# Side-chain swaps at a nanobody–kinase domain interface

The starting design was a 124-residue nanobody that sat against a β-strand of its target, an aspartate/glutamate/uridylate kinase domain-containing protein from a Planctomycetaceae bacterium. All structures and binding effects described here were computed, and none was tested by experiment.

Target sequence: MTQNNVFKIGGSLISSAGYIERVRHHLYQFQGDTNIIICGGGTCVQRIRQYQQQFNLSEAECHHNSLIVMDRNTRQLCQQSGWPLINSWGALTSCINTNTGSGQSIGYAVTDFVMQSDCQLPAPHLPPNWSTTSDSIAARIATLLNARLYLFKSVPPPAKDLVKLSNRGYVDNHFPIAAANINSLIFVDLSH

Starting nanobody: QVQLVESGGGLVQTGDSLRLSCAASGRTFSTYTMGWFRQAPGKERELVAAINPSGSIIYYADFAKGRFTISRDNAKNMLYLRMSSLKPEDTAVYYCAASESTYISVSASNWDYWGQGTQVTVSS

Predicted complex (target, then binder):
């Protein structure tokens, strides 16, 4: 059986020169697996917070805008790496269930999943607010796929349990719930 | 709260195999995430492999995949690393480590208890 892996690429990595080759290098070692790659929003999240105040946007609107930014980053990664991009839950699950994604790295654009599919799947669901960012989205997908979850961060975890990690801002506030049933959670810090 | 003692290191030739053991003292061995780190001269400690309390979840560093096998025996309070196809690049002090974390971190700073280390030297 091929192993399913979900990799969340931290936004701080996306802003550094040469990050695509570093990500490709790390992912080649998982040849034979199905590797789902999701990018975080990075520095654009601060811009969304500024727009929220300026235009009086709801948290749901800001959350939706952050999904668009994440998907833009994932699309750019795929364009430069040559990896295929999937943008719907049905296509992703079909790829996994038929093993057509076996031995591949696949970018996943999450907006359709978060906005359309998540609510039709078993609880707990992703709240459409600031408590949910790319970490929780990746954890939700990993849970549904029974996948290992790799979080690529720029610093090591500052605490031992997930609630303390969320309280310190290392992961989003929903992450302890989203990751509760993940058996294999790995933090990889890529500070150089 | 736990003491870790490594054994099984030594001088071997390229291509050889070696089995490292780590004996843990304490009643709580079965609750820890366990791992093997290595440190070559002038380099930082790096995670080689990690295994969760039940043994169901295993992580390997890139250089270890396909060559090294981590395992644990909770009844005997033992952690093992079987290393095969050894290369001169594998020359290092190997450390047994334990973590109270519910996750695996590749960073040495997130591991709470450490053994004294055992030297592995691989000659060409």
């Amino acid at each position: 059986m091929t192993q399913n892996n979900v990799f969340k690429i931290g936004g701080s990595l996306i802003s550094s020169a040469g990050y695509i080759e570093r990500v490709r290098h790390h992912l080649y070692q998982f040849q034979g697996d199905t590797n789902i790659i999701i990018c975080g929003g990075g520095t654009c999240v601060q811009r969304i917070r500024q727009y929220q105040q300026q235009f009086n946007l709801s948290e749901a609107e800001c959350h939706h805008n952050s999904l668009i930014v994440m998907d833009r980053n994932t699309r750019q990664l795929c364009q430069q790496s040559g990896w295929p991009l999937i943008n719907s839950w049905g296509a992703l699950t079909s790829c996994i269930n038929t093993n057509t994604g076996s031995g591949q790295s696949i970018g996943y654009a999450v907006t359709d999943f978060v906005m359309q599919s998540d609510c039709q799947l078993p609880a707990p669901h992703l709240p459409p607010n600031w408590s949910t960012t790319s970490d929780s989205i990746a954890a939700r997908i990993a849970t549904l796929l029974n996948a290992r979850l790799y979080l690529f961060k720029s610093v090591p975890p500052p605490a031992k349990d997930l609630v303390k990690l969320s309280n310190r801002g290392y992961v989003d506030n929903h992450f302890p719930i989203a990751a509760a049933n993940i058996n294999s959670l790995i933090f990889v810090d890529l500070s150089h | 709260q736990v003491q870790l003692v490594e054994s099984g290191g030594g001088l071997v030739q390229t291509g050889d195999s070696l089995r490292l053991s780590c004996a843990a003292s304490g009643r709580t061995f079965s609750t820890y995430t366990m791992g093997w780190f290595r440190q070559a001269p002038g380099k930082e400690r790096e995670l080689v492999a990690a295994i969760n309390p039940s043994g169901s979840i295993i992580y390997y560093a890139d250089f270890a995949k396909g060559r090294f096998t981590i395992s644990r025996d909770n009844a005997k309070n033992m952690l093992y690393l079987r290393m095969s196809s050894l290369k001169p690049e594998d020359t290092a002090v190997y450390y047994c480590a334990a973590s109270e974390s519910t996750y695996i971190s590749v960073s040495a700073s997130n591991w709470d208890y450490w053994g004294q280390g055992t030297q592995v030297t691989v000659s060409s």

Residues are numbered sequentially along each chain, without an antibody numbering scheme. The binder's CDR3 loop paired with the target strand through backbone hydrogen bonds, from I104 to target L185 and F187, and from V106 to F187. Binder Y103 lay between that strand and the target loop spanning P156 to K160. Binder S105, S107 and N110 rested against the loop's prolines, while D112 formed a salt bridge with its K160.

In CDR2, I57 touched target N183 and S184, and Y59 lay against target Y150 and I186. The binder's framework residues D62 and K65 reached Q29 on a target helix. Each step made a swap in the running best, which at first was this design.

## CDR3 along the target strand and loop

In step 1, the Y103→E variant was predicted to be a weaker binder than the running best. The tyrosine had packed against target P157, K160, L185 and F187 and hydrogen-bonded to the backbone of A159. The glutamate variant could not be placed reliably, so its contacts were unknown. Although an acid might seem a good partner for K160, this swap probably put a charge in largely nonpolar surroundings while removing the ring that covered them. Y103 was retained.

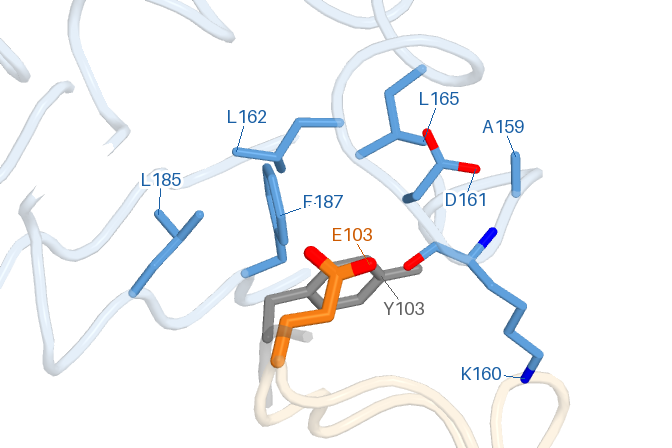
Y103→E laid onto the earlier pose, with the old side chain gray, the new one orange and target residues, including K160, L185 and F187, blue. Throughout, dashed lines are the polar contacts of just the one model drawn; a bond that most other predictions lack is treated as absent in the text.

In step 2, the S107→L variant bound less favorably than the running best in the modelled complex. The binder's serine had rested against target P156, and no dependable pose emerged with leucine. A bulky nonpolar group may have been hard to accommodate between that proline and the nearby target D189. Serine stayed.

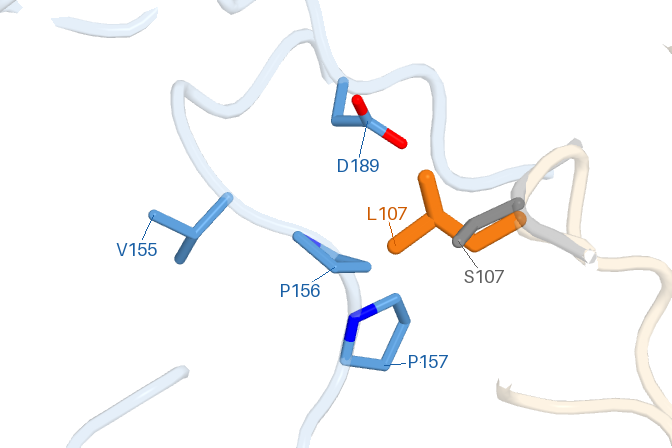
S107→L laid onto the earlier pose, beside target P156, P157 and D189.

Predicted affinity rose sharply with V106→T in step 3. Threonine kept valine's backbone pairing with target F187 and its packing against V188, and it added a hydrogen bond to the backbone of D189. These side chains have nearly the same branched shape, but threonine carries a hydroxyl in place of a methyl group. The gain plausibly came from satisfying a polar backbone group while preserving the fit along the strand. The variant became the running best.

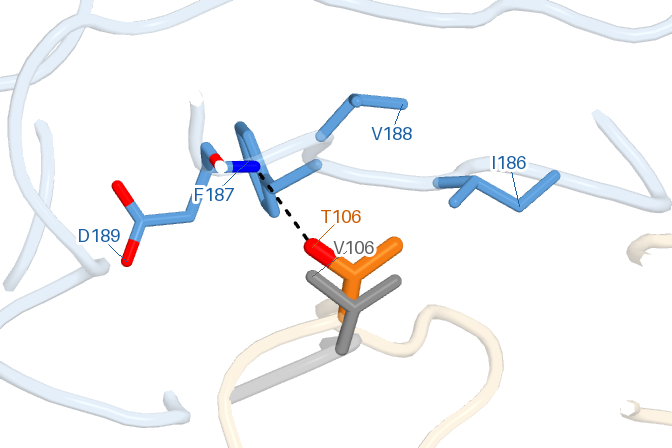
V106→T beside target F187, V188 and D189.

## CDR2 near the target's R148

The S56→Y variant of step 4 was expected to be a weaker binder than the running best. Binder S56 had only grazed target R148, whereas tyrosine packed against it. Aromatic rings often stack well on arginine, so this contact did not explain the loss. The swap was dropped.

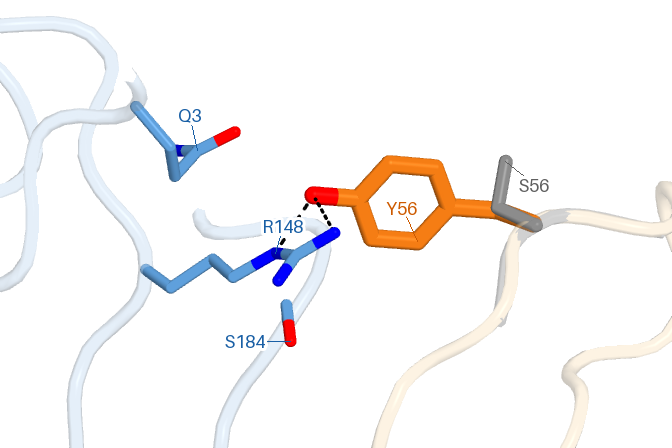
S56→Y near target Q3, R148 and S184, with the old binder laid onto the new pose.

## CDR3 around the target's P157, K160 and D189

In step 5, the modelled N110→P variant bound more favorably than the running best. By this stage the binder's asparagine simply packed against target P157, and proline did the same. Proline restricts the backbone and may have helped hold CDR3 in a suitable shape.

The binder's CDR2 also shifted. I57 gained packing on target S184, and Y59 gained a hydrogen bond to H26 and packing on Y150. Meanwhile I57 lost its backbone hydrogen bond to target R148, and I58 lost its contacts with Y150 and I186. The benefit therefore need not have been local. P110 was carried forward alongside T106.

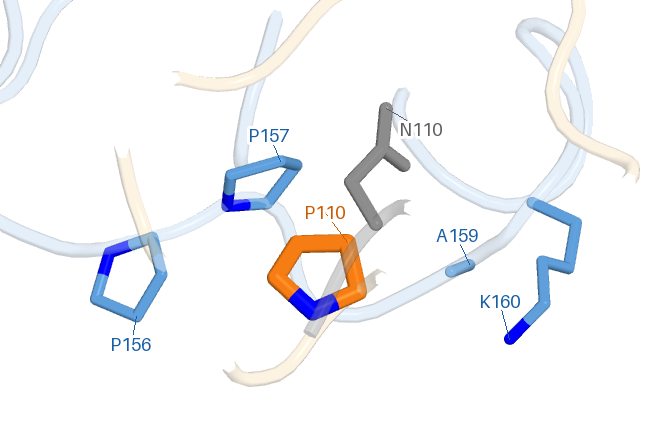
N110→P beside target P156, P157, A159 and K160.

Predicted affinity fell with S107→T in step 6. Threonine preserved the contact with target P156 and also packed against D189, but the added contact brought no benefit. Since leucine had also scored below serine, the position appeared to favor a small side chain, even when the larger one kept a hydroxyl. S107 remained.

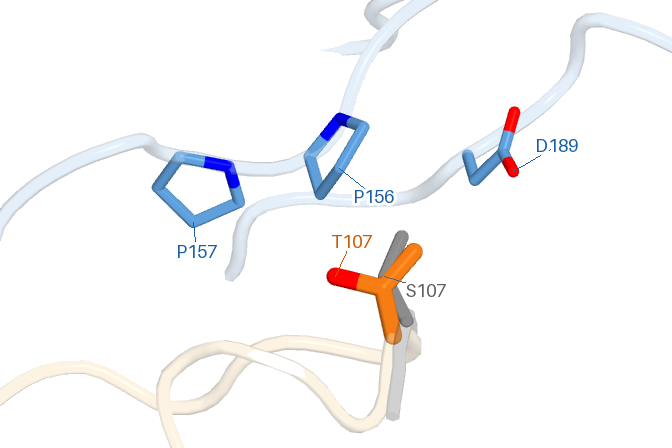
S107→T beside target P156, P157 and D189.

In step 7, the S105→G variant was predicted to be a much weaker binder than the running best. Serine had touched target P157, and the glycine variant had no reliable placement. Position 105 lay between the binder residues that paired with the target strand, so glycine's flexibility may have unsettled that segment. The swap was discarded.

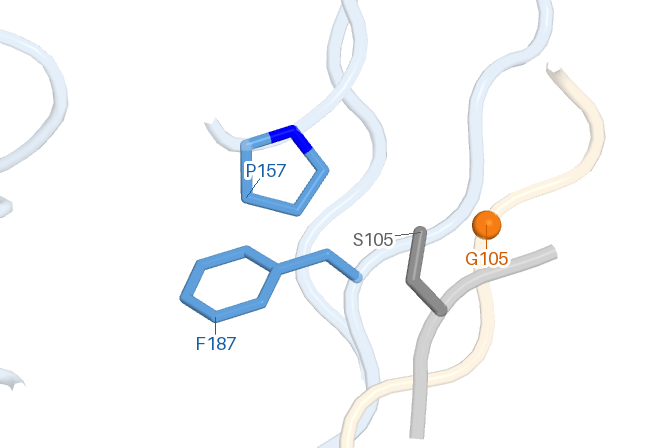
S105→G near target P157 and F187.

In step 8, the S101→Q variant bound more favorably than the running best in the computed complex. Serine had scarcely reached target K160, while the longer glutamine packed against both K160 and D161. Its neutral, polar amide probably suited this charged patch.

Nearby, binder Y103 exchanged its hydrogen bond to the target's A159 backbone for one to the K160 backbone and gained packing on L162. Binder Y103 and S105 ceased to pack on target P157, whose backbone now accepted a hydrogen bond from binder S109. These adjustments may have contributed as well. Q101 joined T106 and P110 in the running best.

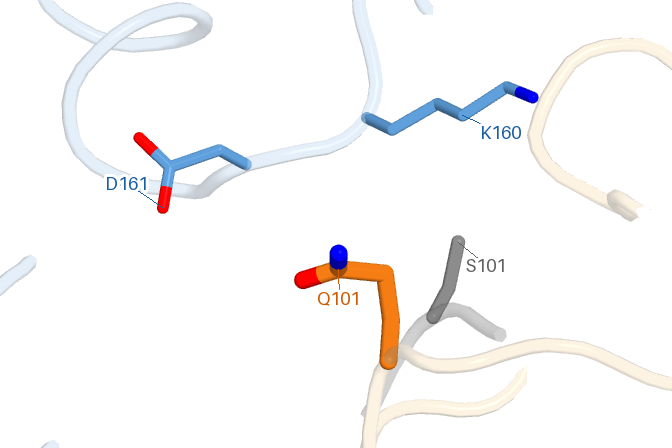
S101→Q beside target K160 and D161.

Predicted affinity dropped steeply with Y103→T in step 9. Tyrosine had been hydrogen-bonded to the target's K160 backbone while lying against K160, L162, L185 and F187. The threonine variant gave no trustworthy pose. Its short side chain presumably could not span the gap between loop and strand, and together with the glutamate result this suggested a need for the large ring. Tyrosine was kept.

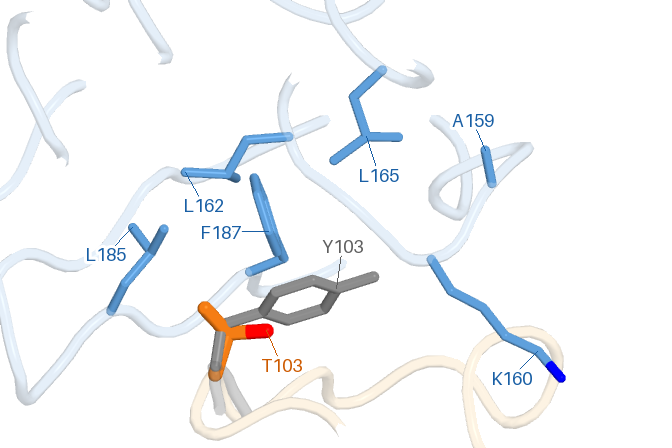
Y103→T among target K160, L162, L185 and F187.

The S109→G variant of step 10 was computed to be a weaker binder than the running best. Serine's hydrogen bond to the target's P157 backbone disappeared, and glycine only brushed K160. Binder P110 also lost a contact with target K160, although binder K65 gained packing on Q29. Losing the hydrogen bond and loosening the loop were both plausible costs, and S109 stayed.

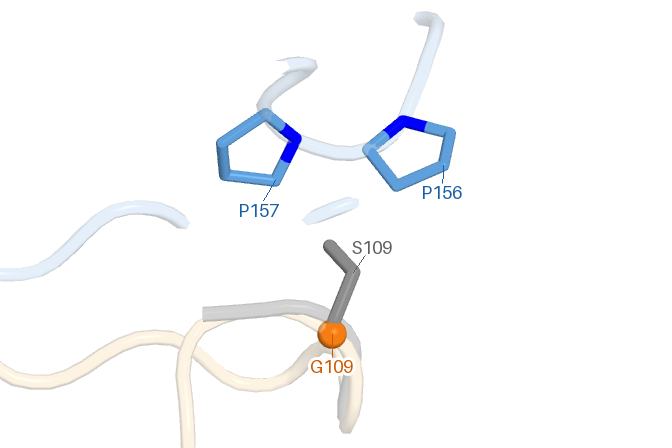
S109→G near target P156 and P157.

In step 11, the D112→W variant bound far less favorably than the running best when modelled. The binder's aspartate had packed against target K160 and formed a salt bridge with it. With tryptophan, the binding arrangement was uncertain. An indole ring can lie against lysine, but it offers no negative charge and needs much more room, and either difference could have mattered. D112 was retained.

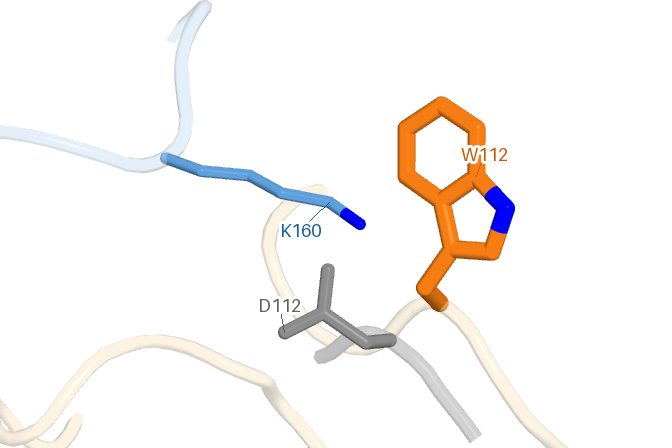
D112→W beside target K160.

Predicted affinity fell sharply with T106→K in step 12. Threonine had paired with target F187, packed on V188 and hydrogen-bonded to the D189 backbone. The lysine variant could not be positioned with confidence, so there was no evidence of a salt bridge to D189. A long, flexible, charged chain was probably a poor substitute for a compact residue that favors strand geometry. T106 stayed.

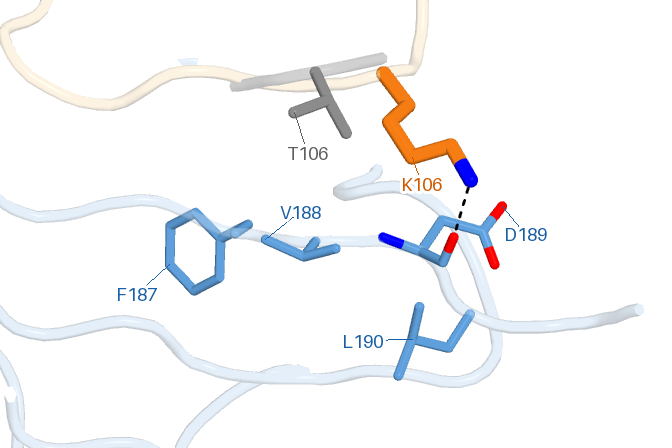
T106→K beside target F187, V188, D189 and L190.

## The flanks at the target's S184 and K160

In step 13, the I57→Q variant was predicted to be a much weaker binder than the running best. Glutamine kept this CDR2 position's packing against target S184 and added a hydrogen bond to it, while binder P110 lost its contact with target K160. Those changes did not readily account for so large a loss. One possibility was that the new bond failed to repay the cost of removing water from an amide where a nonpolar group had sat. The swap was not kept.

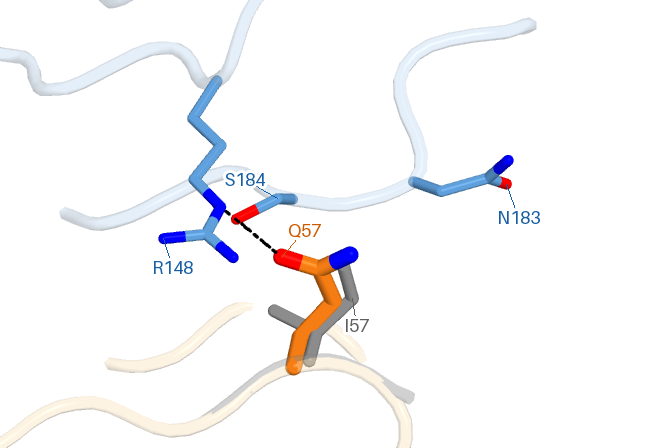
I57→Q near target R148, N183 and S184.

In step 14, the modelled D112→F variant bound far less favorably than the running best. The swap removed the CDR3 carboxylate that had paired with target K160, and no convincing pose was found. Phenylalanine is smaller than tryptophan yet also caused a large loss. This pointed toward the missing charge, although bulk could not be excluded because both replacements were aromatic. Aspartate remained.

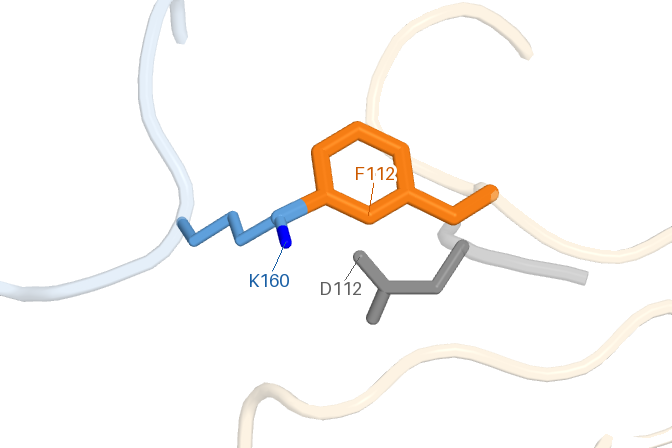
D112→F beside target K160.

Predicted affinity went down steeply with Q101→Y in step 15. Tyrosine packed against target K160 and D161 as glutamine had, and binder K65 gained packing on target Q29. The contacts alone left the result unexplained, though a rigid ring may have adapted less well to the charged loop than a flexible amide. Q101 was retained.

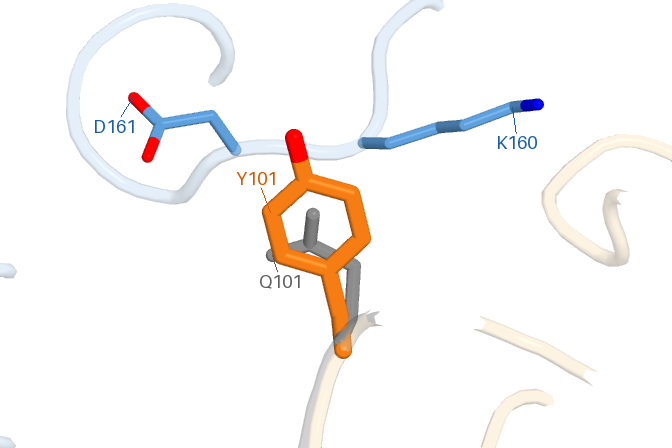
Q101→Y beside target K160 and D161.

The Q101→L variant of step 16 was expected to be a much weaker binder than the running best. Leucine touched target K160 but no longer packed on D161. Binder Y103 returned to target P157 and the A159 backbone, gained contact with L165 and lost its hydrogen bond to K160. Binder S109 lost its bond to target P157, and P110 its packing on K160. Several changes that had arrived with glutamine were thus undone by a nonpolar residue of similar size, suggesting that the amide mattered as well as the reach. Glutamine stayed.

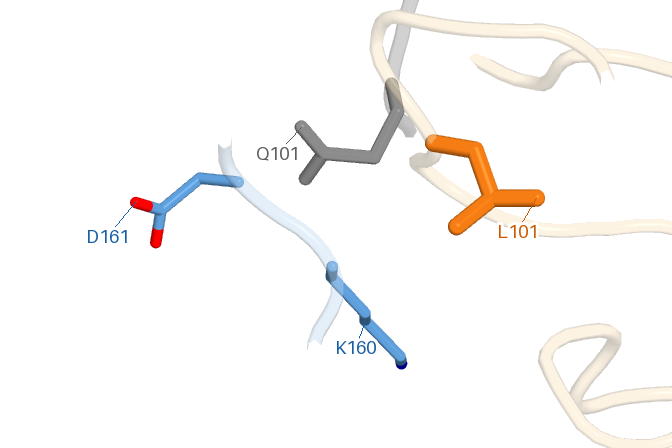
Q101→L beside target K160 and D161.

In step 17, the I57→L variant bound more favorably than the running best in the modelled complex. Isoleucine had packed on target S184, whereas leucine also reached R148 and I186, and the backbone of binder S56 gained a hydrogen bond to R148. Leucine branches farther from the backbone, which probably let it fit this surface better while remaining nonpolar. The gain came despite the loss of binder K65's hydrogen bond to target Q29 and of P110's packing on target K160. L57 was carried forward.

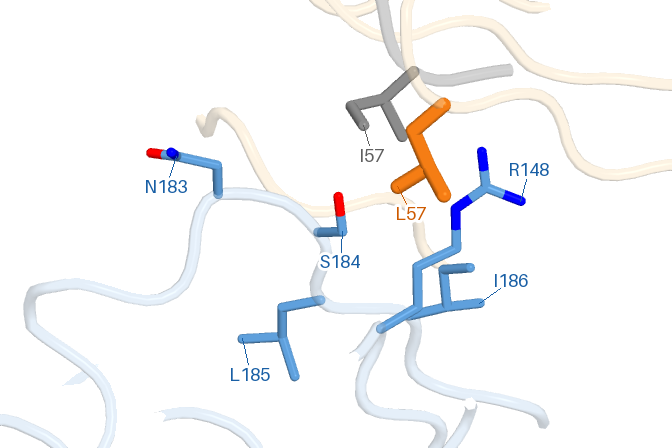
I57→L among target R148, S184 and I186.

## The strand-pairing segment of CDR3

In step 18, S105→G was tried in the design now carrying L57, and predicted affinity fell sharply. Serine made only glancing contact with target P157 and F187 at this stage, yet the glycine variant again lacked a reliable pose. With so little direct contact to lose, the result supported the inference that S105 helped maintain the shape of the binder's backbone. Serine was kept.

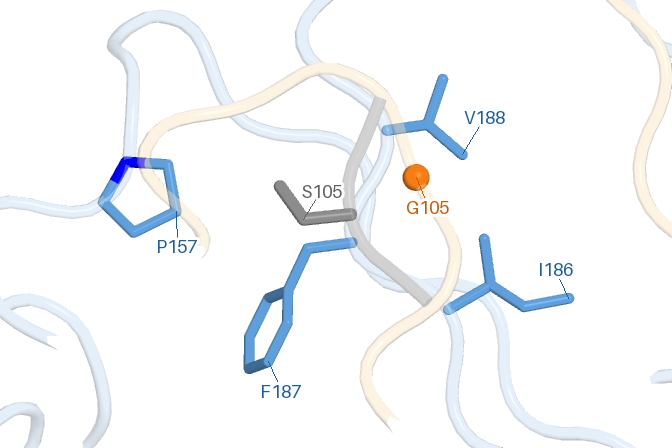
S105→G laid onto the earlier pose, near target P157, I186, F187 and V188.

## The whole interface

The best design overall was the one from step 17, carrying I57→L + S101→Q + V106→T + N110→P. It was predicted to bind far better than the starting nanobody, and its interface was modelled with confidence.

Final nanobody: QVQLVESGGGLVQTGDSLRLSCAASGRTFSTYTMGWFRQAPGKERELVAAINPSGSLIYYADFAKGRFTISRDNAKNMLYLRMSSLKPEDTAVYYCAASEQTYISTSASPWDYWGQGTQVTVSS

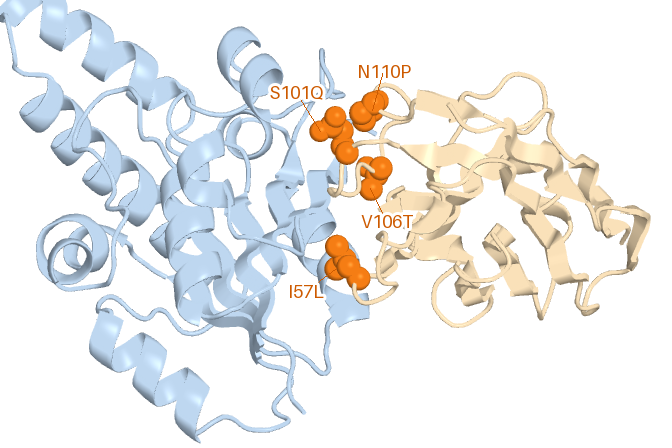
The whole final complex, with the target pale blue, the binder pale orange and the side chains changed from the start shown as orange spheres.

The predictions favored a binder whose I104 and T106 paired with the target strand from L185 to D189. At position 106, a compact branched side chain with a hydroxyl did best. Binder Y103 supplied a large aromatic ring between that strand and the neighboring loop. Around the target's K160 and D161, the favored partners were a flexible, polar glutamine at 101 and a negatively charged aspartate at 112. Beside the target's prolines, the models preferred small serines at 105, 107 and 109, and proline at 110. In CDR2 they favored nonpolar leucine at 57, while Y59, which was never varied, lay across target H26, Y150, I186 and V188.

The predictions argued against glycine at binder positions 105 and 109, larger residues at 107, lysine at 106, tyrosine at 56 and glutamine at 57. They also disfavored removing the ring at 103, placing an aromatic residue at 112, or exchanging the amide at 101 for leucine or tyrosine. Added contact alone was a poor guide to predicted affinity, which seemed to depend on matching each side chain's shape and polarity to its part of the target.